Side-chain substitutions in an antibody Fv against Chlamydia UPF0235 protein

The target was the Chlamydia UPF0235 protein CPn_0497/CP_0257/CPj0497/CpB0517.

Target sequence: MDDSWILEVKVTPKAKENKIVGFDGQALKVRVTEPPEKGKANDAVISLLAKALSLPKRDVTLIAGETSRKKKFLLPNRVQDIIFSLHIDV

Starting Fv, numbered sequentially along each chain: VH: QVQLQQWGAGLLKPSETLSLTCAVYGGSVRNSLWSWIRQPPGKGLEWIGEIYDSVVINYNPSLKSRVTMSVDTSKNQFSLKVSSVTAADTAVYFCARVDVNGDYFDVWGKGTTVTVSS VL: QSVLTQPPSASGTPGQRVSISCSGSSSNIGIVNVWWYQQLPGTAPKLLIFNNDERPSGVPDRFSGSKSGTSASLAISGLRSEDEADYYCAAMVNYSGTKVFGTGTKVTVL

This is the structural model for those sequences.
């Protein structure tokens, strides 16, 4: 029941705020204030997702896109409904 | 350059368990996404499931009650079991690596023909 | 049940253009990307197109892909005898991680 799924994330580093923006197609858009260098943006995205989903950081695993704005994370299935509720209709 | 070599029993009776193994050469089974796909004679491709490292990501819903995938890191191999087989499970079975960035099957085994007697 | 429907066959003469449709729904092609695979007789499938319209290295530019609404299309321009093969589209079902292949299209070069 608590299998995992893969979330695609598109990251904007050096933004004004840490924010989950919403889905654009199949990817979740995320902004972080940290720069892309030395994994700082990656750590910020992990922290932002973990906080938003009420997960420990160890349950948010970066599996692709370490040096790319298009990243993929392994997440527990139990947060799938939560992630879609973060969608902002504007 | 990753290469895949697959093997397993080719002839089964109904109710037996299909068991196939795929060995990974030129790379590691760890930190990679692996899949099995099958193709019945004269028919199209059917995705079976995928596994990352040792964590099952998903199984095809029509098969998930009978399918088990696993990874053996000590042997650098991954495996498929399909329980309670019938003639409908007769197919060529392919192991494959999934490119996590592009979500496509970028390396394929040569296929293993499995026949379930009627 | 397959949720991605393709015509069972298509044909053309050398030099012609052949198009293969892939019909899906709002729960797959409508929101996710489409892949295309070529399967030569007796071999494993090979990637032709990913992310709707991108070609991997080594795939000739006479292969092109497109997507509109809940449908996708693969086009083969300048048809050659070596293009005689089965072609499959593929997509995810929603965001669930379940992958499906299309019903397949056999291309015959006349």
């Amino acid at each position: 029941m608590d299998d995992s799924w893969i979330l695609e994330v598109k990251v904007t580093p050096k933004a004004k705020e840490n924010k989950i923006v919403g889905f654009d197609g199949q990817a979740l858009k995320v902004r972080v204030t940290e720069p892309p260098e030395k994994g700082k943006a990656n750590d910020a995205v992990i922290s932002l997702l973990a906080k938003a989903l009420s997960l420990p950081k160890r349950d948010v695993t970066l599996i692709a896109g370490e040096t790319s704005r298009k990243k993929k994370f392994l997440l527990p299935n139990r947060v799938q409904d939560i992630i879609f509720s973060l969608h902002i209709d504007v | 350059q990753v290469q895949l070599q697959q093997w397993g029993a080719g002839l089964l009776k109904p109710s037996e368990t299909l068991s196939l193994t795929c060995a990974v050469y030129g790379g590691s089974v760890r930190n990679s996404l692996w899949s099995w796909i099958r193709q019945p004679p004269g028919k199209g491709l059917e995705w079976i499931g995928e596994i990352y490292d040792s964590v099952v990501i998903n199984y095809n819903p029509s098969l998930k009650s009978r399918v088990t995938m696993s990874v053996d890191t000590s042997k650098n191999q991954f495996s498929l079991k399909v329980s309670s087989v019938t003639a409908a499970d007769t197919a060529v079975y392919f192991c494959a690596r999934v490119d996590v960035n592009g979500d496509y099957f970028d390396v394929w085994g040569k296929g293993t023909t499995v026949t379930v007697s009627s | 049940q397959s949720v991605l429907t393709q015509p069972p066959s298509a044909s053309g003469t050398p030099g012609q253009r052949v198009s293969i449709s892939c019909s899906g729904s709002s729960s797959n092609i409508g929101i996710v990307n489409v892949w295309w695979y070529q399967q030569l007789p007796g071999t494993a499938p090979k990637l032709l197109i990913f992310n709707n319209d991108e070609r991997p290295s080594g795939v000739p530019d006479r292969f092109s892909g497109s997507k509109s609404g809940t449908s996708a299309s693969l086009a083969i321009s300048g048809l050659r005898s070596e293009d005689e093969a089965d072609y499959y589209c593929a997509a995810m079902v929603n965001y669930s991680g379940t992958k499906v292949f299309g019903t397949g299209t056999k291309v015959t070069v006349l």

All structures and effects described here were predicted rather than measured, and real binding may differ.

The first candidate changed VL isoleucine 31 to leucine in CDR-L1, where the isoleucine only grazed target Gly25 and Gln26. With leucine, the binder was expected to bind about as tightly as the starting design, which remained the running best. Leucine made the same marginal contacts, and a new hydrogen bond from VL Asn33 to target Gln26 brought no evident benefit.

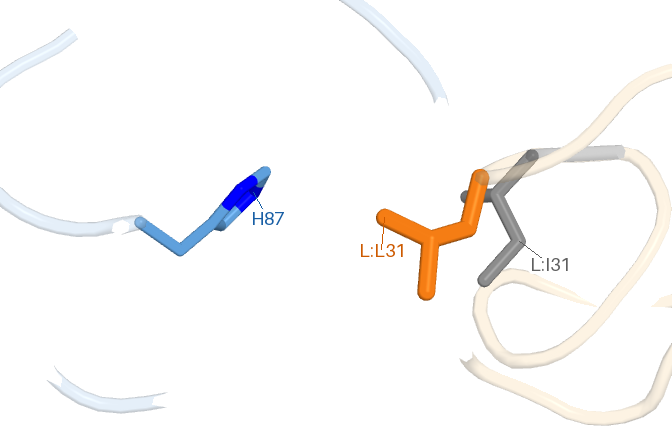
VL isoleucine 31 to leucine beside target His87, with the old side chain gray, the new one orange and the target blue. Here and below, any dashes link polar atoms that lie close in one sampled model; the text counts only contacts that most of the models share.

The next changed VH tyrosine 52 to aspartate, removing a CDR-H2 ring that rested on target Ile63. In this variant the predicted interaction was weakened, and tyrosine was kept. The variant could not be placed reliably on the target, but a short, charged side chain would plausibly cover isoleucine poorly.

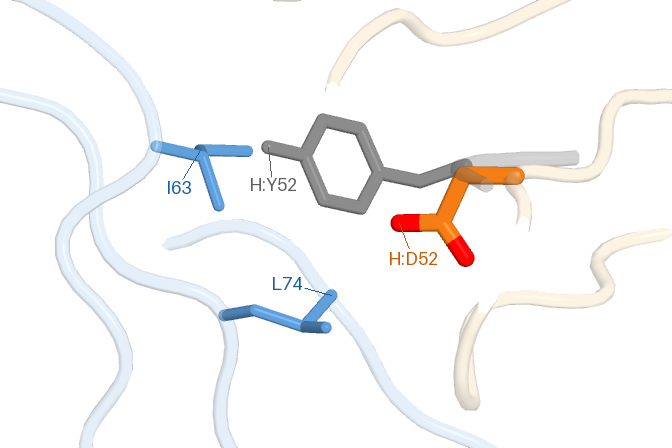
VH tyrosine 52 to aspartate, laid onto the earlier design's pose, with target Ile63 and Leu74.

In CDR-L3, VL tyrosine 95 to arginine replaced a residue that lay against target Gly25, Gln26 and Phe84 and hydrogen-bonded to the Gly25 backbone. The computed verdict was beneficial, and this became the running best. Arginine kept the hydrogen bond and the packing against target Gln26 and Phe84, while also reaching Phe23. Its long, flexible side chain probably suited a site that combined aromatic surface with an exposed backbone.

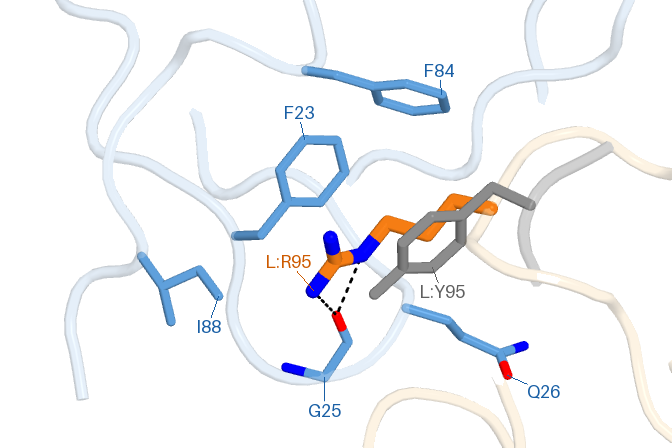
VL tyrosine 95 to arginine, with target Phe23, Gly25, Gln26, Phe84 and Ile88.

VH tyrosine 52 to aspartate was then tried on this new background, again removing the ring from target Ile63. The candidate was predicted to bind far more loosely than the running best and was discarded. Its pose was again uncertain, so lost hydrophobic contact remained only a likely explanation.

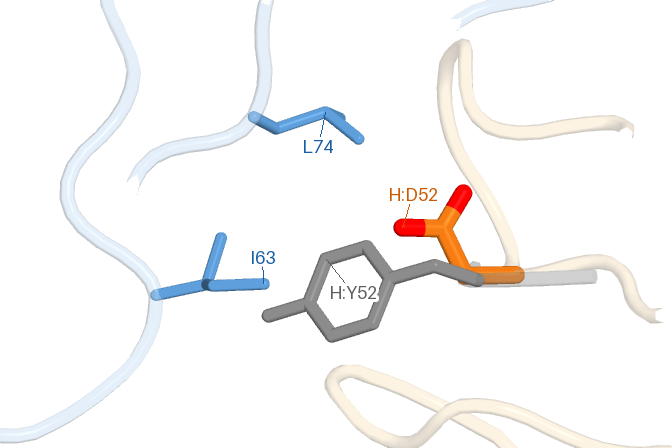
VH tyrosine 52 to aspartate, superimposed on the earlier design's pose, with target Ile63 and Leu74.

VL valine 32 to asparagine altered a CDR-L1 residue that leaned on Gln26 in a target loop. With asparagine, the binder was expected to bind less tightly, so valine stayed. The amide kept the contact and added a hydrogen bond to target Gln26, while VL Asn33 lost its packing there. The new bond may not have repaid the cost of stripping water from the amide.

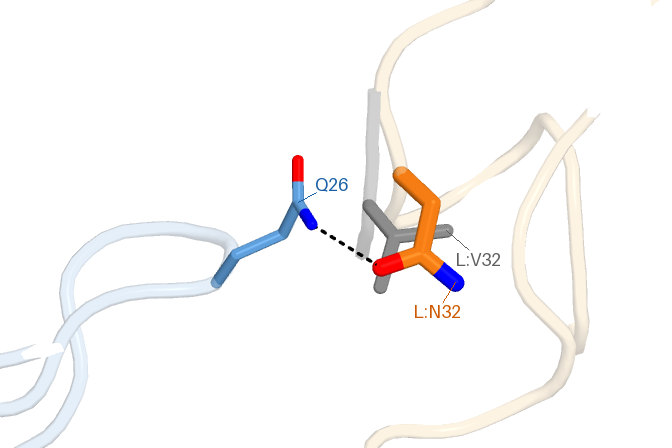
VL valine 32 to asparagine, with target Gln26.

VL serine 96 to asparagine changed a CDR-L3 residue in faint contact with target Trp5, Gln80 and Phe84. The modelled interaction was essentially preserved, and the running best was unchanged. Asparagine merely brushed target Gln80, so there was apparently little to gain or lose.

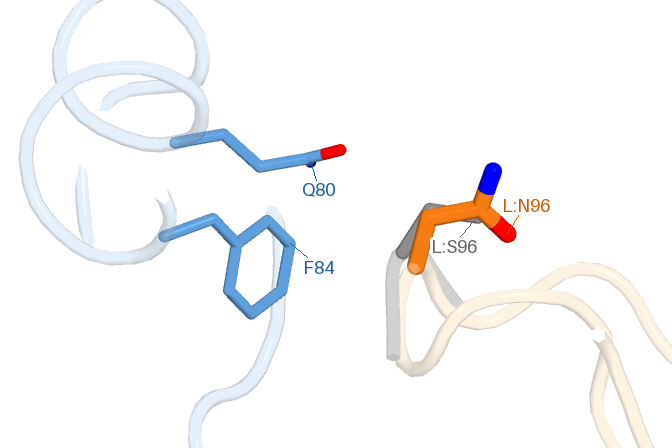
VL serine 96 to asparagine, with target Gln80 and Phe84.

In CDR-H3, VH aspartate 103 to tyrosine replaced the salt-bridge partner of target Lys72. The prediction judged this substitution detrimental, and it was dropped. Tyrosine lay against target Ile6 and Lys72. Elsewhere, VH Val55 met target Leu74 and VL Asn33 gained a hydrogen bond to target Gln26, while VL Ile31 lost a backbone bond to that residue. The added contacts apparently could not replace the charge pair.

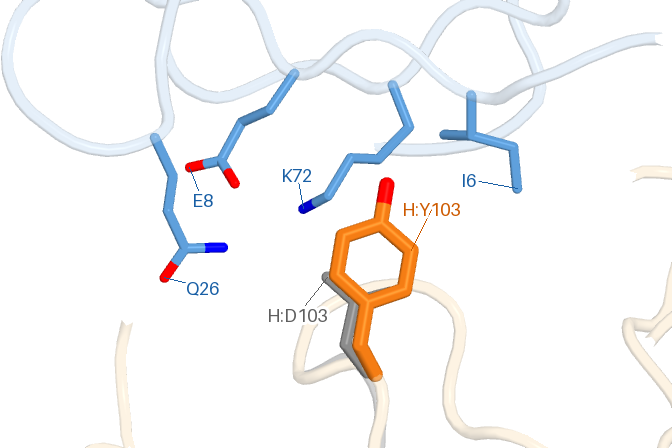
VH aspartate 103 to tyrosine, with target Ile6, Glu8, Gln26 and Lys72.

VH aspartate 103 to asparagine exchanged the same partner of target Lys72 for a neutral residue of similar shape. This candidate was predicted to hold the target more loosely, and aspartate remained. Asparagine scarcely reached target Lys72, and VH Val100 lost its packing against that lysine. Together, the two substitutions suggested that the negative charge itself mattered, even with target Glu8 nearby.

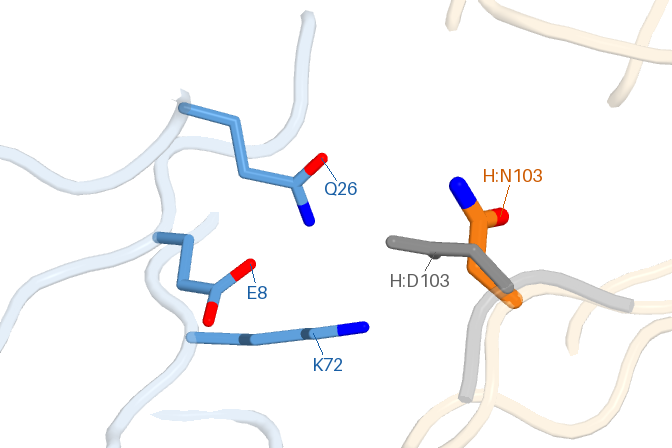
VH aspartate 103 to asparagine, with target Glu8, Gln26 and Lys72.

VL valine 32 to phenylalanine enlarged the side chain resting on target Gln26. With phenylalanine, the binder was expected to bind more tightly, and it became the running best. The ring still lay on target Gln26, though VL Asn33 and Arg95 lost their packing there. VL Ile31 now met target Gly25, and VL Ser96 hydrogen-bonded to target Gln80. The gain may have come from this resettling of the VL loops as much as from the ring.

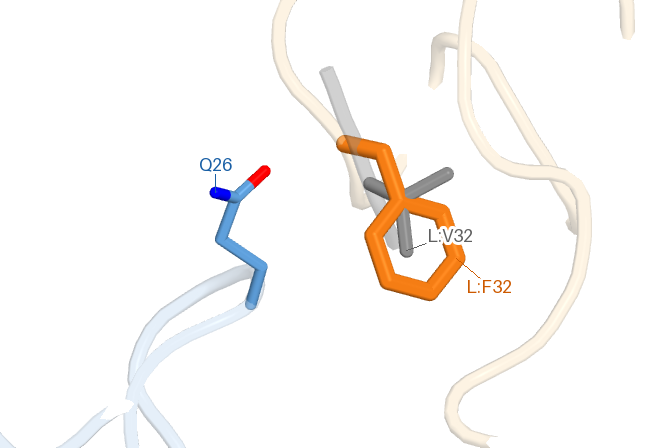
VL valine 32 to phenylalanine, with target Gln26.

VH glycine 102 to aspartate added a side chain at a CDR-H3 position with no consistent target contact. In this variant the predicted interaction was strengthened, and the substitution was carried forward. Aspartate formed a salt bridge with target Lys70, while VH Val55 gained contact with target Ser4 and VL Arg95 a backbone hydrogen bond with target Trp5. The likely benefit was that target Lys70 and Lys72, neighbors on one face of a strand, now each had an acidic partner.

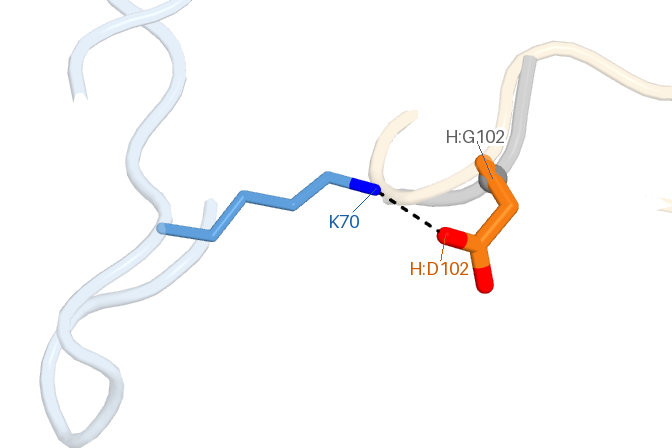
VH glycine 102 to aspartate, with target Lys70.

VH valine 55 to leucine lengthened the CDR-H2 residue touching target Ser4. The computed effect was negligible, and valine was retained. Leucine met the same serine, and its extra carbon seemed to find nothing more to bury.

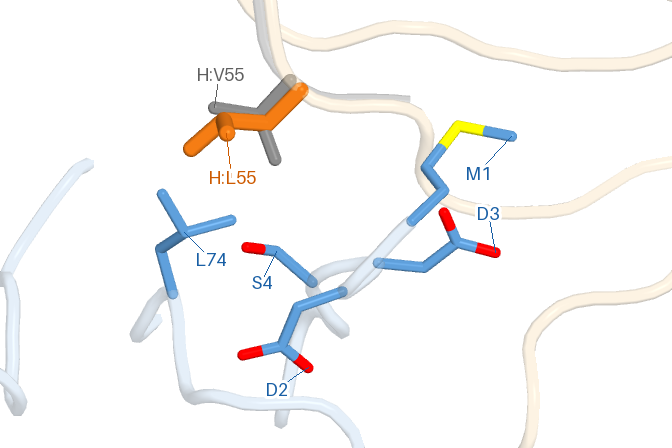
VH valine 55 to leucine, with target Met1, Asp2, Asp3, Ser4 and Leu74.

VL serine 96 to histidine replaced a residue that by now hydrogen-bonded to target Gln80. The candidate was predicted to bind much like the running best and was not adopted. Histidine kept that bond and settled against Gln80 and Phe84 on the target helix, but VL Arg95 lost its backbone bond with target Trp5. Gain and loss may have cancelled.

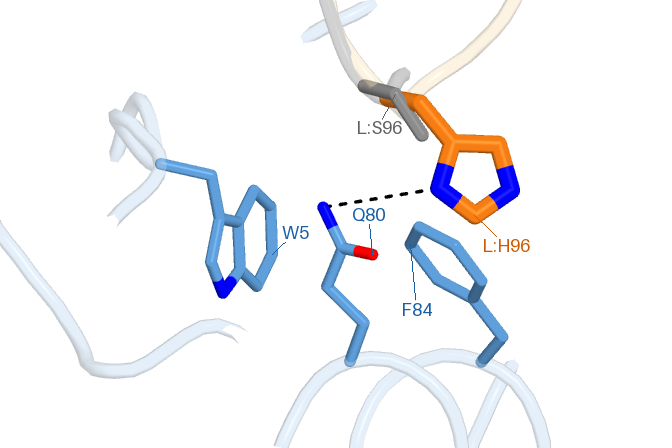
VL serine 96 to histidine, with target Trp5, Gln80 and Phe84.

VH asparagine 101 to leucine changed a CDR-H3 residue that made backbone hydrogen bonds with target Lys70 and Lys72. With leucine, tighter binding was expected, making this the running best. Those bonds persisted, and the new side chain fitted against target Ala64 and Lys70. The amide was apparently dispensable, whereas leucine could cover the alanine and the hydrocarbon stem of the lysine.

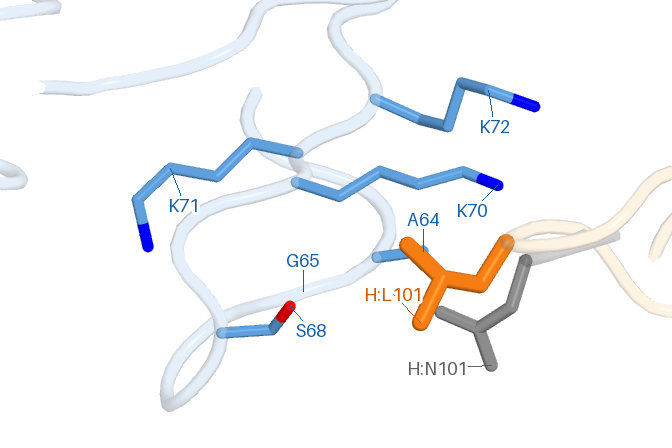
VH asparagine 101 to leucine, with target Ala64, Gly65, Ser68, Lys70, Lys71 and Lys72.

VH tyrosine 52 to arginine replaced a ring that now spanned target Ile63 and Leu74. The modelled interaction was weakened, and tyrosine stayed. Arginine retained contact with target Ile63 but not Leu74. As with aspartate, a charged side chain seemed a poor substitute for a broad ring on this hydrophobic patch.

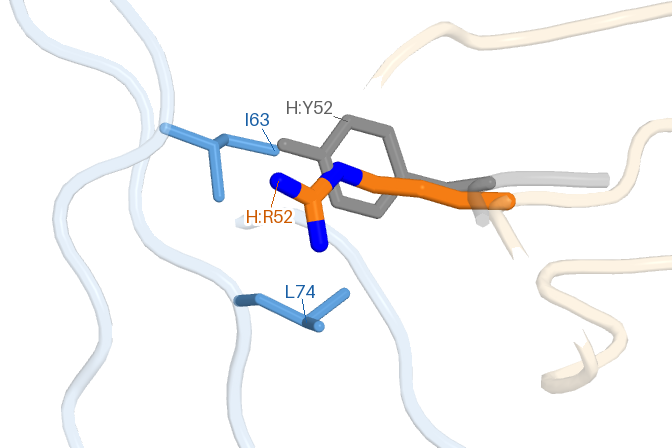
VH tyrosine 52 to arginine, with target Ile63 and Leu74.

VL phenylalanine 32 to threonine exchanged the ring on target Gln26 for a small, branched side chain. The prediction found the change inconsequential, and phenylalanine was kept. Threonine still rested on target Gln26, and VL Arg95 regained contact there, but VL Ile31 lost its packing with target Gly25 and VL Ser96 its bond to target Gln80. A ring thus appeared unnecessary on this background. The contacts did not explain why threonine matched phenylalanine when the similarly shaped valine had not.

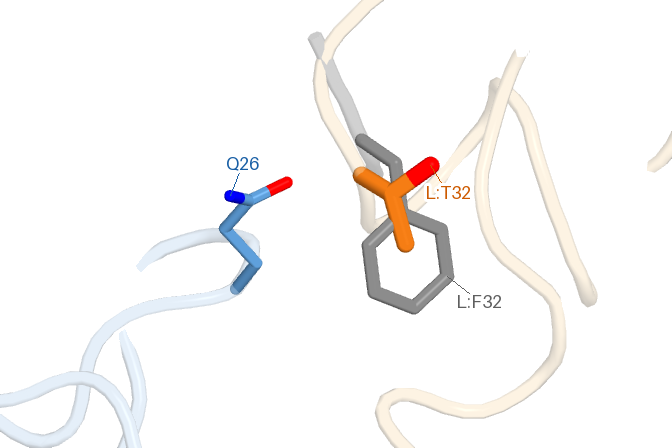
VL phenylalanine 32 to threonine, with target Gln26.

VL asparagine 33 to lysine altered a CDR-L1 residue that engaged target Gln26 through both packing and a backbone hydrogen bond. The candidate was expected to bind about as well as the running best, which stood. Lysine lost the packing but kept the backbone bond, probably the more important contact.

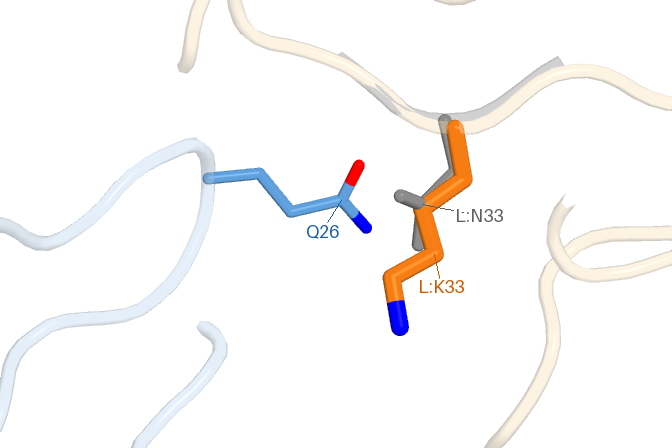
VL asparagine 33 to lysine, with target Gln26.

The best design overall combined VL tyrosine 95 to arginine, VL valine 32 to phenylalanine, VH glycine 102 to aspartate and VH asparagine 101 to leucine. It ranked far above the starting design in the predictions, and its interface was modelled with confidence.

Final Fv: VH: QVQLQQWGAGLLKPSETLSLTCAVYGGSVRNSLWSWIRQPPGKGLEWIGEIYDSVVINYNPSLKSRVTMSVDTSKNQFSLKVSSVTAADTAVYFCARVDVLDDYFDVWGKGTTVTVSS VL: QSVLTQPPSASGTPGQRVSISCSGSSSNIGIFNVWWYQQLPGTAPKLLIFNNDERPSGVPDRFSGSKSGTSASLAISGLRSEDEADYYCAAMVNRSGTKVFGTGTKVTVL

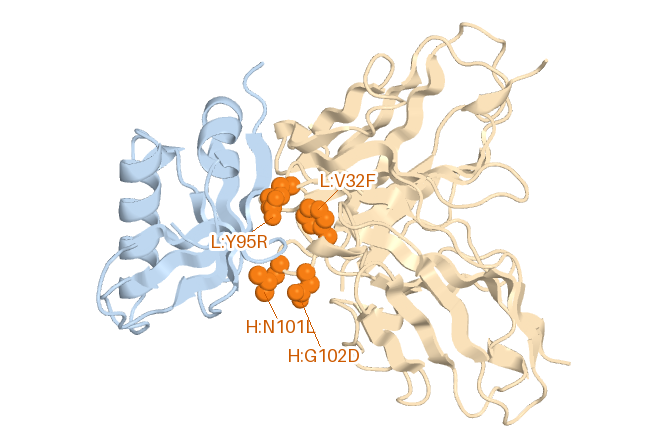
The whole final complex, with the target pale blue, the binder pale orange and the side chains that differ from the start as orange spheres.

Against this target, the predictions favored a CDR-H3 that combined backbone hydrogen bonds, nonpolar packing and complementary charge. VH Val100 and Leu101 bonded to the strand bearing target Lys70 and Lys72 and between them covered target Ile63 and Ala64, while aspartates at VH 102 and 103 paired with the lysines. Alongside, tyrosine was preferred at VH 52, over target Ile63 and Leu74. VH Leu33 and Ile57 covered target Ile6, although neither was varied.

In VL, the predictions favored arginine at 95, reaching target Phe23, Phe84 and the Gly25 backbone, and phenylalanine or threonine at 32, against target Gln26. The substitutions tried at VL 31, 33 and 96 and at VH 55 made little difference. The changes to avoid, on this computed evidence, were a charged residue at VH 52, loss of the negative charge at VH 103, and asparagine at VL 32.